Nanobody substitutions against a Rhodobacterales carrier domain-containing protein

The target is a carrier domain-containing protein from Rhodobacterales, with the sequence: MSFHFDTIRTDVAQALFMAPDDIGMEDNLGDLGLDSMRIMTLVLGWQDKGLTANFLSFAEDQTLAAWKAAFDAQQTNDA

The starting nanobody, numbered sequentially along the chain rather than by an antibody scheme: QVQLQQSGGGLVQAGGSLRLSCAASGRTFAILRVGWFRQAPGKEREFVGGIARRIGRTTYADSVRGRFTISRDDAKATVYLQMNSLKPEDTAVYYCATLLDRALIGIDGDAVIWGQGTQVTVSS

In silico complex, binder last:
């Protein structure tokens, strides 16, 4: 029901055929196989669930650490 | 352009072992990762484990970690799921799937190809 960063981690893991805990926060997700078209599809789905950050926030630095920073920033701006 | 043929499976008593195979044919150089999934009746499909084709690094769901092992035979383009210490709750249809490199198959190609599934039944 609620949209949390764990949803992002789980969705990425499913897309990469990995367990969520096996993705390192600094791993390059593109090197693991998460291409830009897949990222766009995921971001659109997350925006449908309440994500307000745009696609560029996820395209520039493709690590879970960067994506968590973007996710956390949009939550502090939700008023 | 990639086809998957699964084999193995069947009926086994609790505590037993089975090995499933997932043989790829066609443009197998495009395979980035191979994953194993399972679906029990009335439940959603769940991830079991996976292997990166080029480096052989494996990952496993917590429910099977330590009991299941994924390996590969590059000469046969085949990935195996060795299932040990089987429990009745491991009963499911098991699927292998490949994640393909879109740079090698093109923008319009399907990035994921699924095997046909094989039944594993673990009796108590």
């Amino acid at each position: 029901m609620s949209f949390h960063f764990d949803t992002i981690r789980t969705d990425v893991a499913q897309a990469l055929f990995m367990a969520p805990d096996d993705i390192g926060m600094e791993d390059n997700l593109g090197d693991l196989g998460l291409d830009s078209m897949r990222i766009m599809t995921l971001v659109l789905g997350w925006q449908d669930k309440g994500l307000t950050a745009n696609f560029l926030s996820f395209a520039e630095d493709q690590t879970l650490a960067a994506w968590k920073a973007a996710f956390d920033a949009q939550q502090t701006n939700d008023a | 352009q990639v086809q998957l043929q699964q084999s193995g499976g069947g009926l086994v008593q609790a505590g037993g072992s089975l090995r499933l195979s997932c043989a790829a044919s066609g443009r197998t150089f495009a395979i980035l990762r191979v994953g194993w999934f399972r679906q029990a009746p009335g439940k959603e499909r769940e991830f079991v484990g996976g292997i990166a084709r080029r480096i052989g690094r494996t990952t496993y769901a917590d429910s099977v970690r330590g009991r299941f092992t994924i390996s590969r035979d590059d000469a046969k383009a085949t990935v195996y799921l060795q299932m040990n210490s089987l429990k009745p709750e491991d009963t499911a249809v098991y699927y292998c799937a490949t994640l393909l490199d879109r740079a090698l198959i093109g923008i319009d190609g399907d990035a994921v190809i699924w095997g046909q599934g094989t039944q594993v039944t673990v009796s108590s």

All structures and binding changes here come from a computational model of predicted interfaces, not from measurements.

The first variant is L99Y, in CDR3, where the leucine rests against target L16 and F17. The result is a predicted loss, and the starting design remains the incumbent. The variant has no reliable placement on the target, perhaps because a rigid ring with a hydroxyl fits this nonpolar spot less well than leucine.

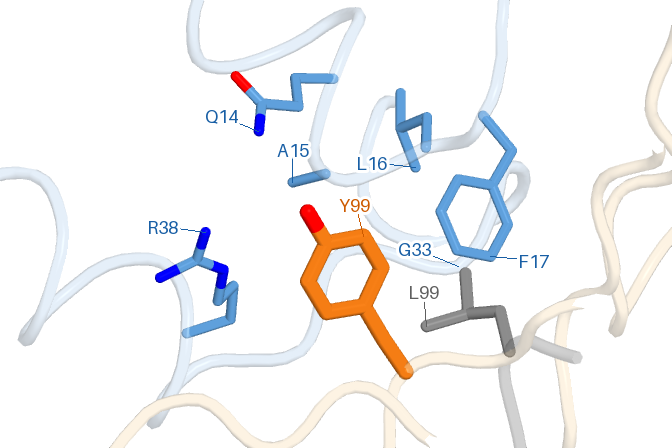
L99Y near target L16, F17 and R38, with the old side chain gray, the new one orange and target residues blue. These views use one predicted model apiece and draw its polar contacts as dashes; the description keeps to bonds found in a majority of the models.

G50Y puts an aromatic ring on a CDR2 glycine that only grazes target F17. The modelled interaction gets weaker, and the substitution is dropped. No dependable binding mode emerges. The ring may take up room that F17 needs.

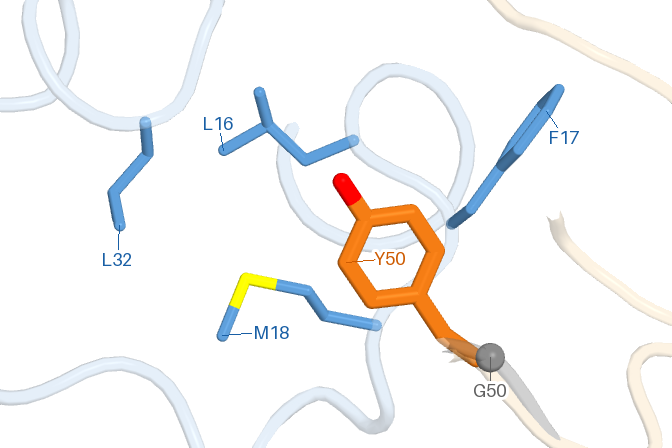
G50Y, laid onto the earlier design's pose, with target L16, F17 and M18.

T59R+R102K changes two loops. In CDR2, T59 lies against target M18 and D22 and hydrogen-bonds to D22 and the A19 backbone. In CDR3, R102 forms a salt bridge with target D35. The pair is computed to be unfavorable and is not kept. The model cannot place this variant with confidence. Arginine may be too long for position 59, or lysine may pair less well with D35, but the effects cannot be separated.

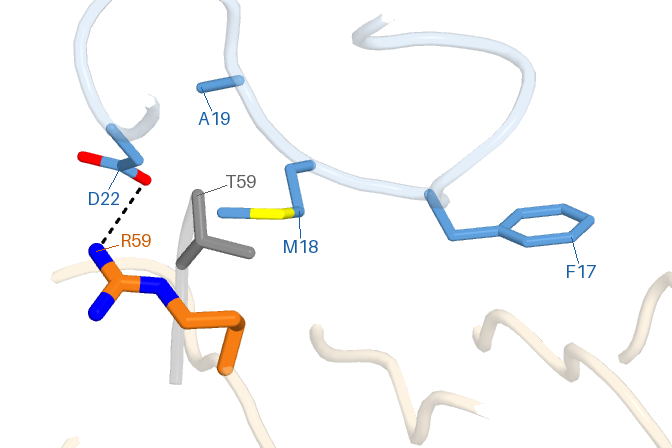
T59R with target M18, A19 and D22.

R102L replaces that same D35-pairing arginine with a nonpolar residue. The modelled interface deteriorates, so R102 stays. The variant's position on the target is uncertain. Leucine cannot form a salt bridge, and the starting design probably relies on this one.

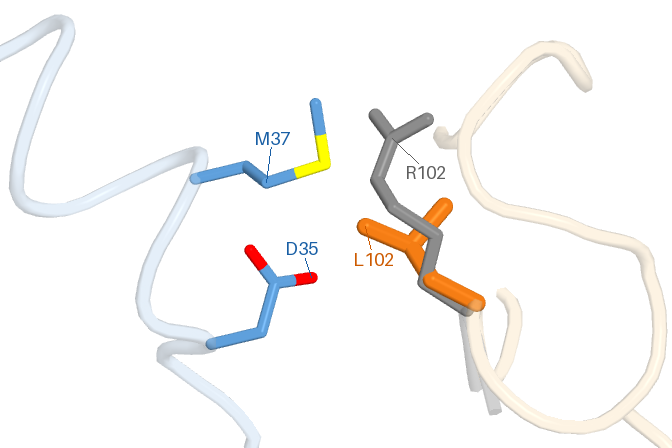
R102L, laid onto the earlier design's pose, with target D35 and M37.

T59S removes a methyl group from the threonine that meets target M18, A19 and D22. This gives a predicted gain, and the variant becomes the incumbent. Serine keeps the same packing and hydrogen bonds. Elsewhere, binder R57 reaches target L32, binder L99 leaves target L16, and binder D101 comes close to the like-charged target D35. The hydroxyl seems to be the useful part, and losing the methyl may let the nanobody settle differently.

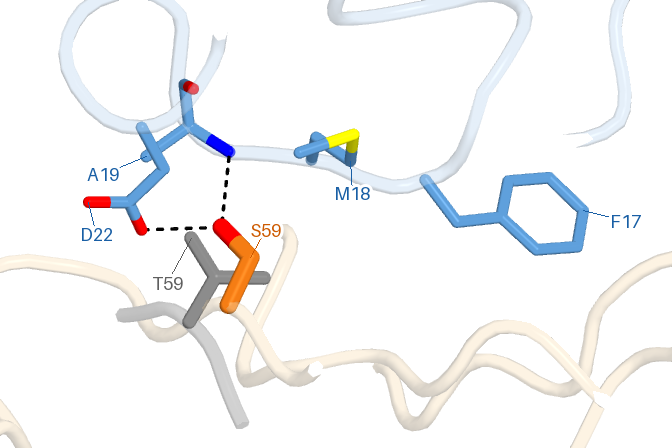
T59S with target M18, A19 and D22.

L32I swaps isomers in CDR1, where binder L32 lies against target G33. The modelled interaction is essentially unchanged, and the incumbent stands. Isoleucine only brushes target L32 and G33, suggesting that this light contact is insensitive to where the side chain branches.

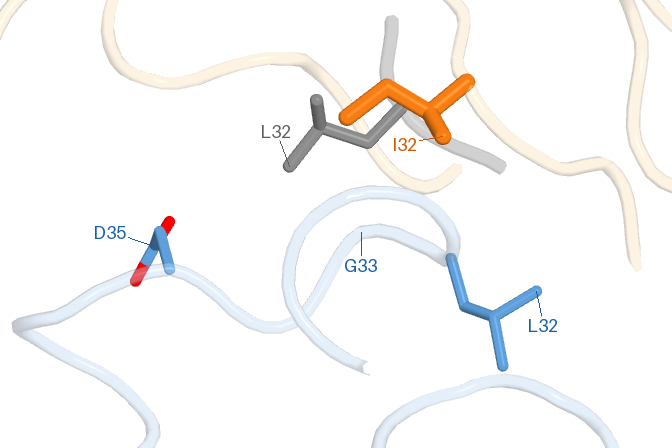
Binder L32I with target L32, G33 and D35.

S59G+L100I removes the serine side chain that meets target M18, A19 and D22, and alters a CDR3 leucine that skims target D35 and R38. A predicted loss follows, and neither substitution is kept. I100 makes the same faint contacts as leucine, whereas G59 loses the hydrogen bonds and hardly reaches D22. Binder R57 also leaves target L32. The missing hydroxyl is a plausible cause, though neither substitution is tested alone.

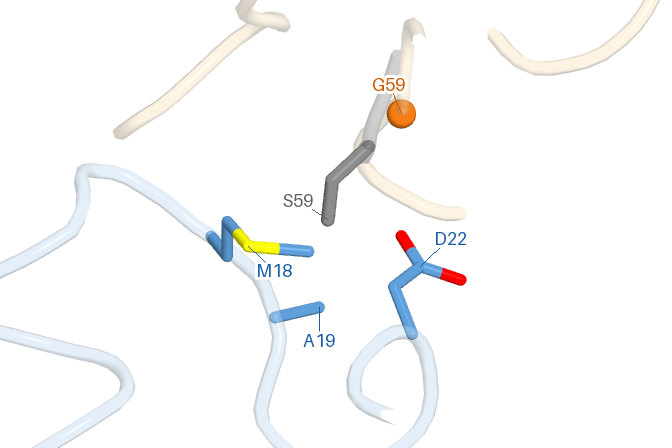
S59G with target M18, A19 and D22.

R33V shortens a CDR1 arginine that, in the incumbent, hydrogen-bonds to the backbone of target L16 and L32 and lies against both residues and M18. The modelled interface improves, and R33V joins T59S in the incumbent. Valine gives up those hydrogen bonds and contacts target F17. Binder R54 gains contact with target D31, while binder R57 loses a hydrogen bond to the D22 backbone and binder V112 leaves F17. A small nonpolar group probably suits this hydrophobic patch better than a charge that must shed water to enter it.

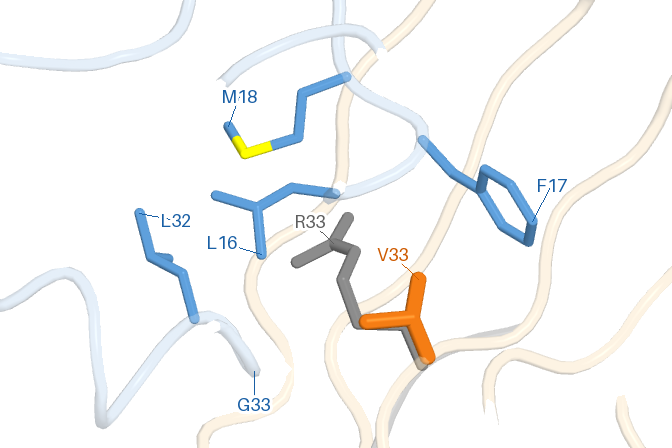
R33V with target L16, F17, M18 and L32.

R57K exchanges basic residues in CDR2, where the arginine forms a salt bridge with target D27 and leans on target L32. The prediction hardly moves, so R57 is retained. Lysine preserves both interactions and adds contact with M18 and a hydrogen bond to the D22 backbone, without net benefit. Either long, positive side chain appears able to serve here.

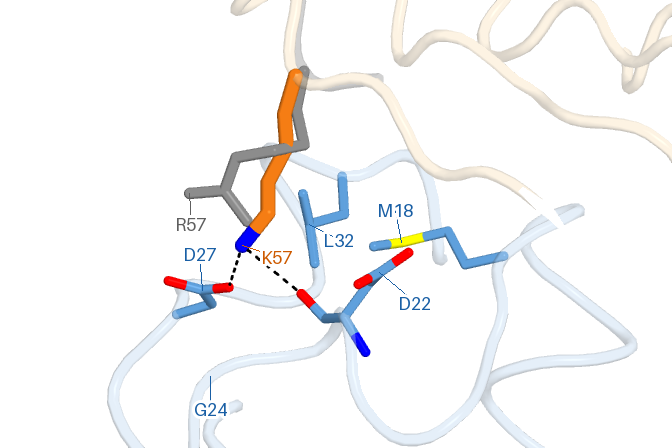
R57K with target M18, D22, D27 and L32.

I107F enlarges a CDR3 residue that has no consistent target contact in the incumbent. The substitution is computed to be neutral and is not adopted. The ring reaches target M37, a chemically reasonable partner, but that contact alone seems to add little.

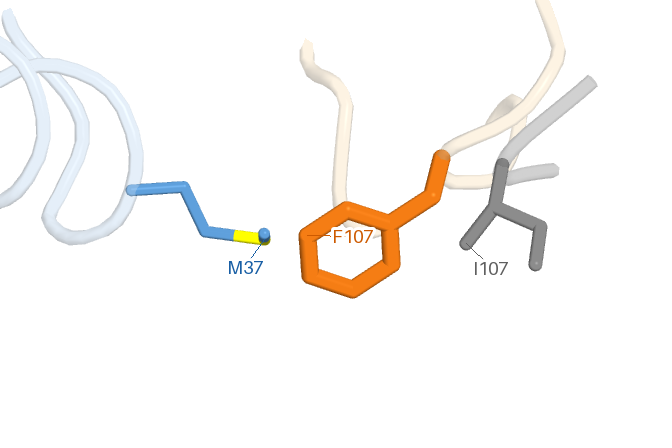
I107F with target M37.

I55R+S59I alters two CDR2 residues: I55, which touches target D31, and S59, which hydrogen-bonds to target D22 and the A19 backbone. The modelled interaction gets much weaker, and the pair is discarded. No reliable complex is predicted. Isoleucine at 59 adds bulk and lacks a hydroxyl, which could explain the result, but the arginine at 55 may also contribute.

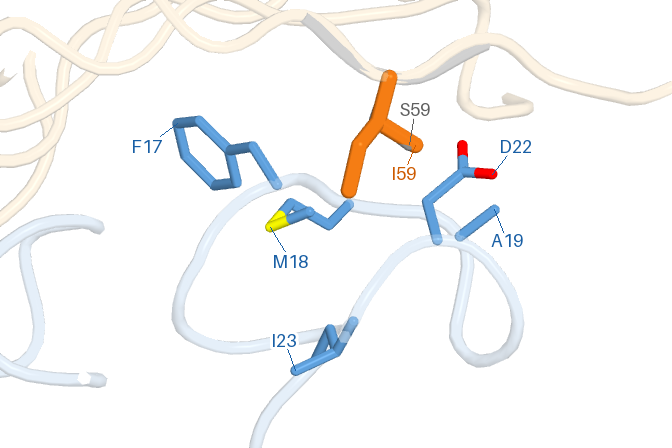
S59I, laid onto the earlier design's pose, with target M18, A19 and D22.

G35R introduces a long, charged side chain at a CDR1 glycine in faint contact with target F17. The predicted loss is large, and G35 stays. The model finds no convincing way to dock the variant. Arginine probably crowds the space for F17 and brings charge into nonpolar surroundings.

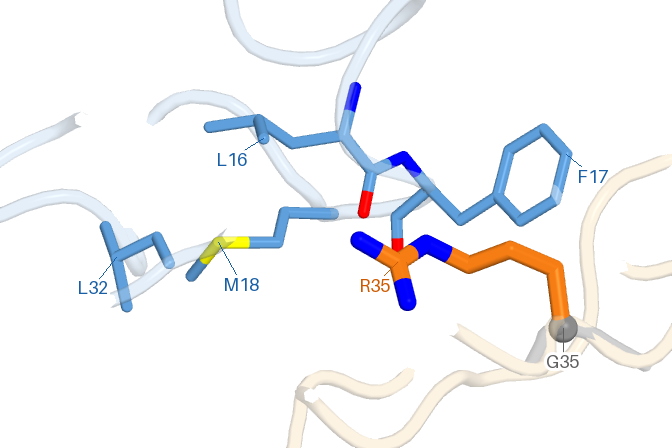
G35R, laid onto the earlier design's pose, with target L16, F17 and M18.

R57P replaces the arginine that pairs with target D27 and touches target L32. The modelled interface deteriorates sharply, leaving the incumbent in place. The binding mode becomes uncertain. Unlike lysine, proline cannot keep the salt bridge, and its ring may also distort the CDR2 backbone.

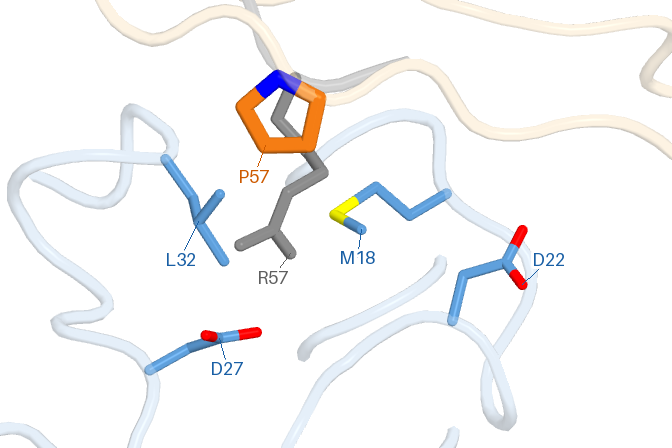
R57P, laid onto the earlier design's pose, with target D22, D27 and L32.

G50I puts a branched aliphatic side chain on the glycine at the edge of target F17. This is computed to be strongly unfavorable and is not carried forward. As with tyrosine, no dependable placement is found. Since both aromatic and aliphatic groups fare poorly, lack of space is the likely cause.

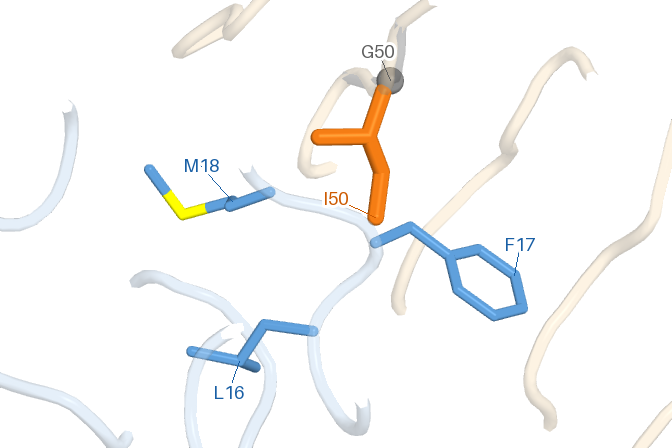
G50I, laid onto the earlier design's pose, with target L16, F17 and M18.

A97K+I107F changes two CDR3 residues: A97, which touches target F17, and I107, which has no lasting target contact. The modelled interaction gets stronger, and both substitutions enter the incumbent. K97 still contacts F17, F107 reaches target M37, and binder F47 loses contact with target A19. Because I107F alone is neutral on the same background, the gain points to A97K, by itself or in concert with F107. Lysine's hydrocarbon stem may cover F17 better, though the contacts do not establish this.

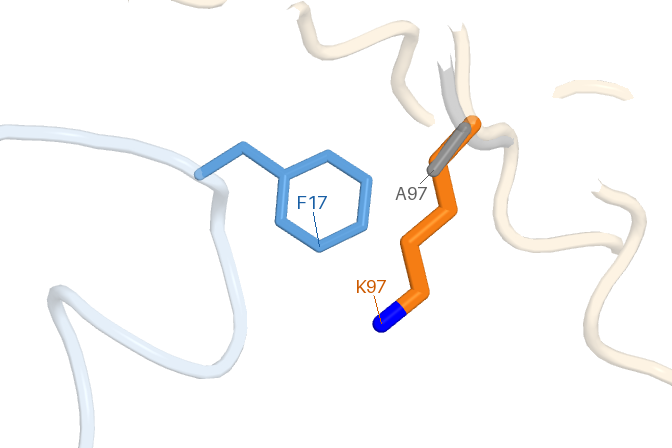
A97K with target F17.

R102I revisits the CDR3 arginine, which in the incumbent lies against target M37 and no longer pairs with D35. The modelled interface is about as good as before, and R102 stays. Isoleucine keeps the M37 contact. Binder F47 regains target A19, the backbone of binder A111 hydrogen-bonds to target R38, and binder I55 leaves target L32. The contrast with R102L suggests that the charge matters mainly while it has an acidic partner.

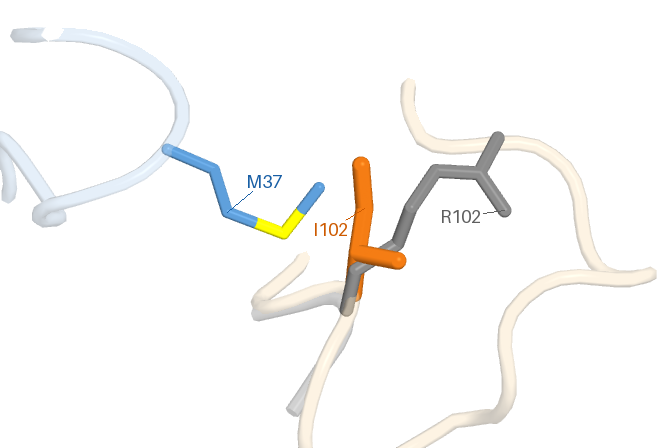
R102I with target M37.

L99A trims the leucine that now contacts target F17 and R38. The outcome is a large predicted loss, and the incumbent is kept. Alanine still touches F17 but not R38, and the backbone of binder L100 loses its hydrogen bond to R38. Leucine apparently fills the space between these target residues and steadies the loop, with alanine too small and tyrosine too bulky.

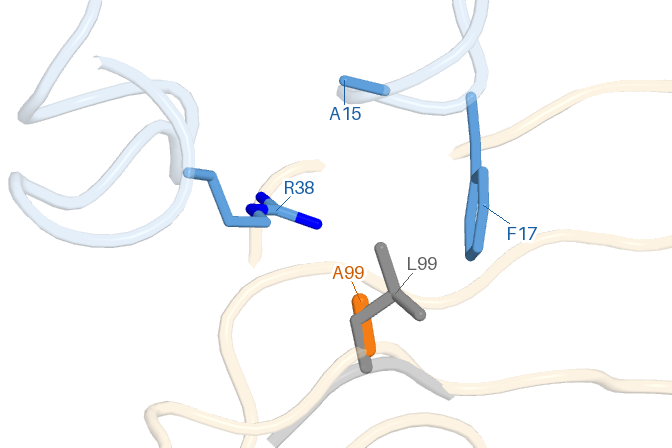
L99A with target A15, F17 and R38.

The best design overall is R33V+T59S+A97K+I107F. Its modelled interaction is much stronger than that of the starting design, although confidence in the predicted interface is only moderate.

Its sequence is: QVQLQQSGGGLVQAGGSLRLSCAASGRTFAILVVGWFRQAPGKEREFVGGIARRIGRTSYADSVRGRFTISRDDAKATVYLQMNSLKPEDTAVYYCKTLLDRALIGFDGDAVIWGQGTQVTVSS

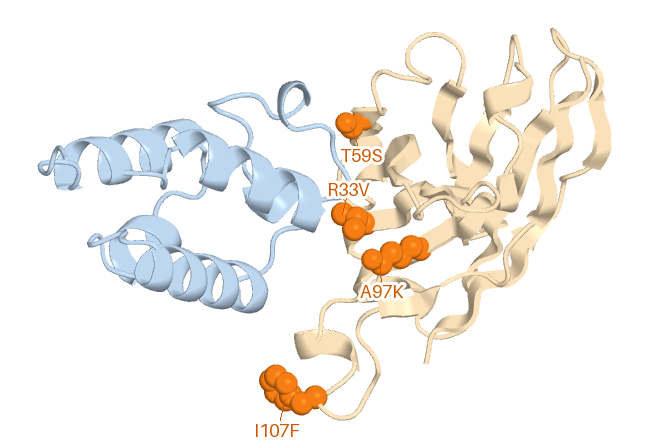
The whole final complex, with the target pale blue, the binder pale orange and the side chains that differ from the start as orange spheres.

The predictions favor a close-fitting, largely nonpolar pocket for target F17, which sits in a loop and is met by binder V33, F37, F47, K97 and L99. Valine is preferred to arginine at 33, and leucine to both alanine and tyrosine at 99. Lysine is favored at 97, at least alongside F107. The glycines at 35 and 50 appear to leave necessary room, since every side chain tried there brings a predicted loss.

Around this pocket, the predictions favor polar partners for the target's aspartates. Position 59 does best with a small hydroxyl side chain that reaches target D22 and the A19 backbone, while binder Y60 and R65 also engage D22. Position 57 suits arginine or lysine opposite target D27, and binder R54 pairs with target D31. Binder positions 32 and 107 tolerate the nonpolar swaps tried, as does 102 once its salt bridge is gone.

The changes to avoid, by these predictions, are added bulk at 35 or 50, resizing L99, proline at 57, and removing a charge that is paired with the target. Every variant lacking the hydroxyl at 59 also fares worse, although each carries a second substitution.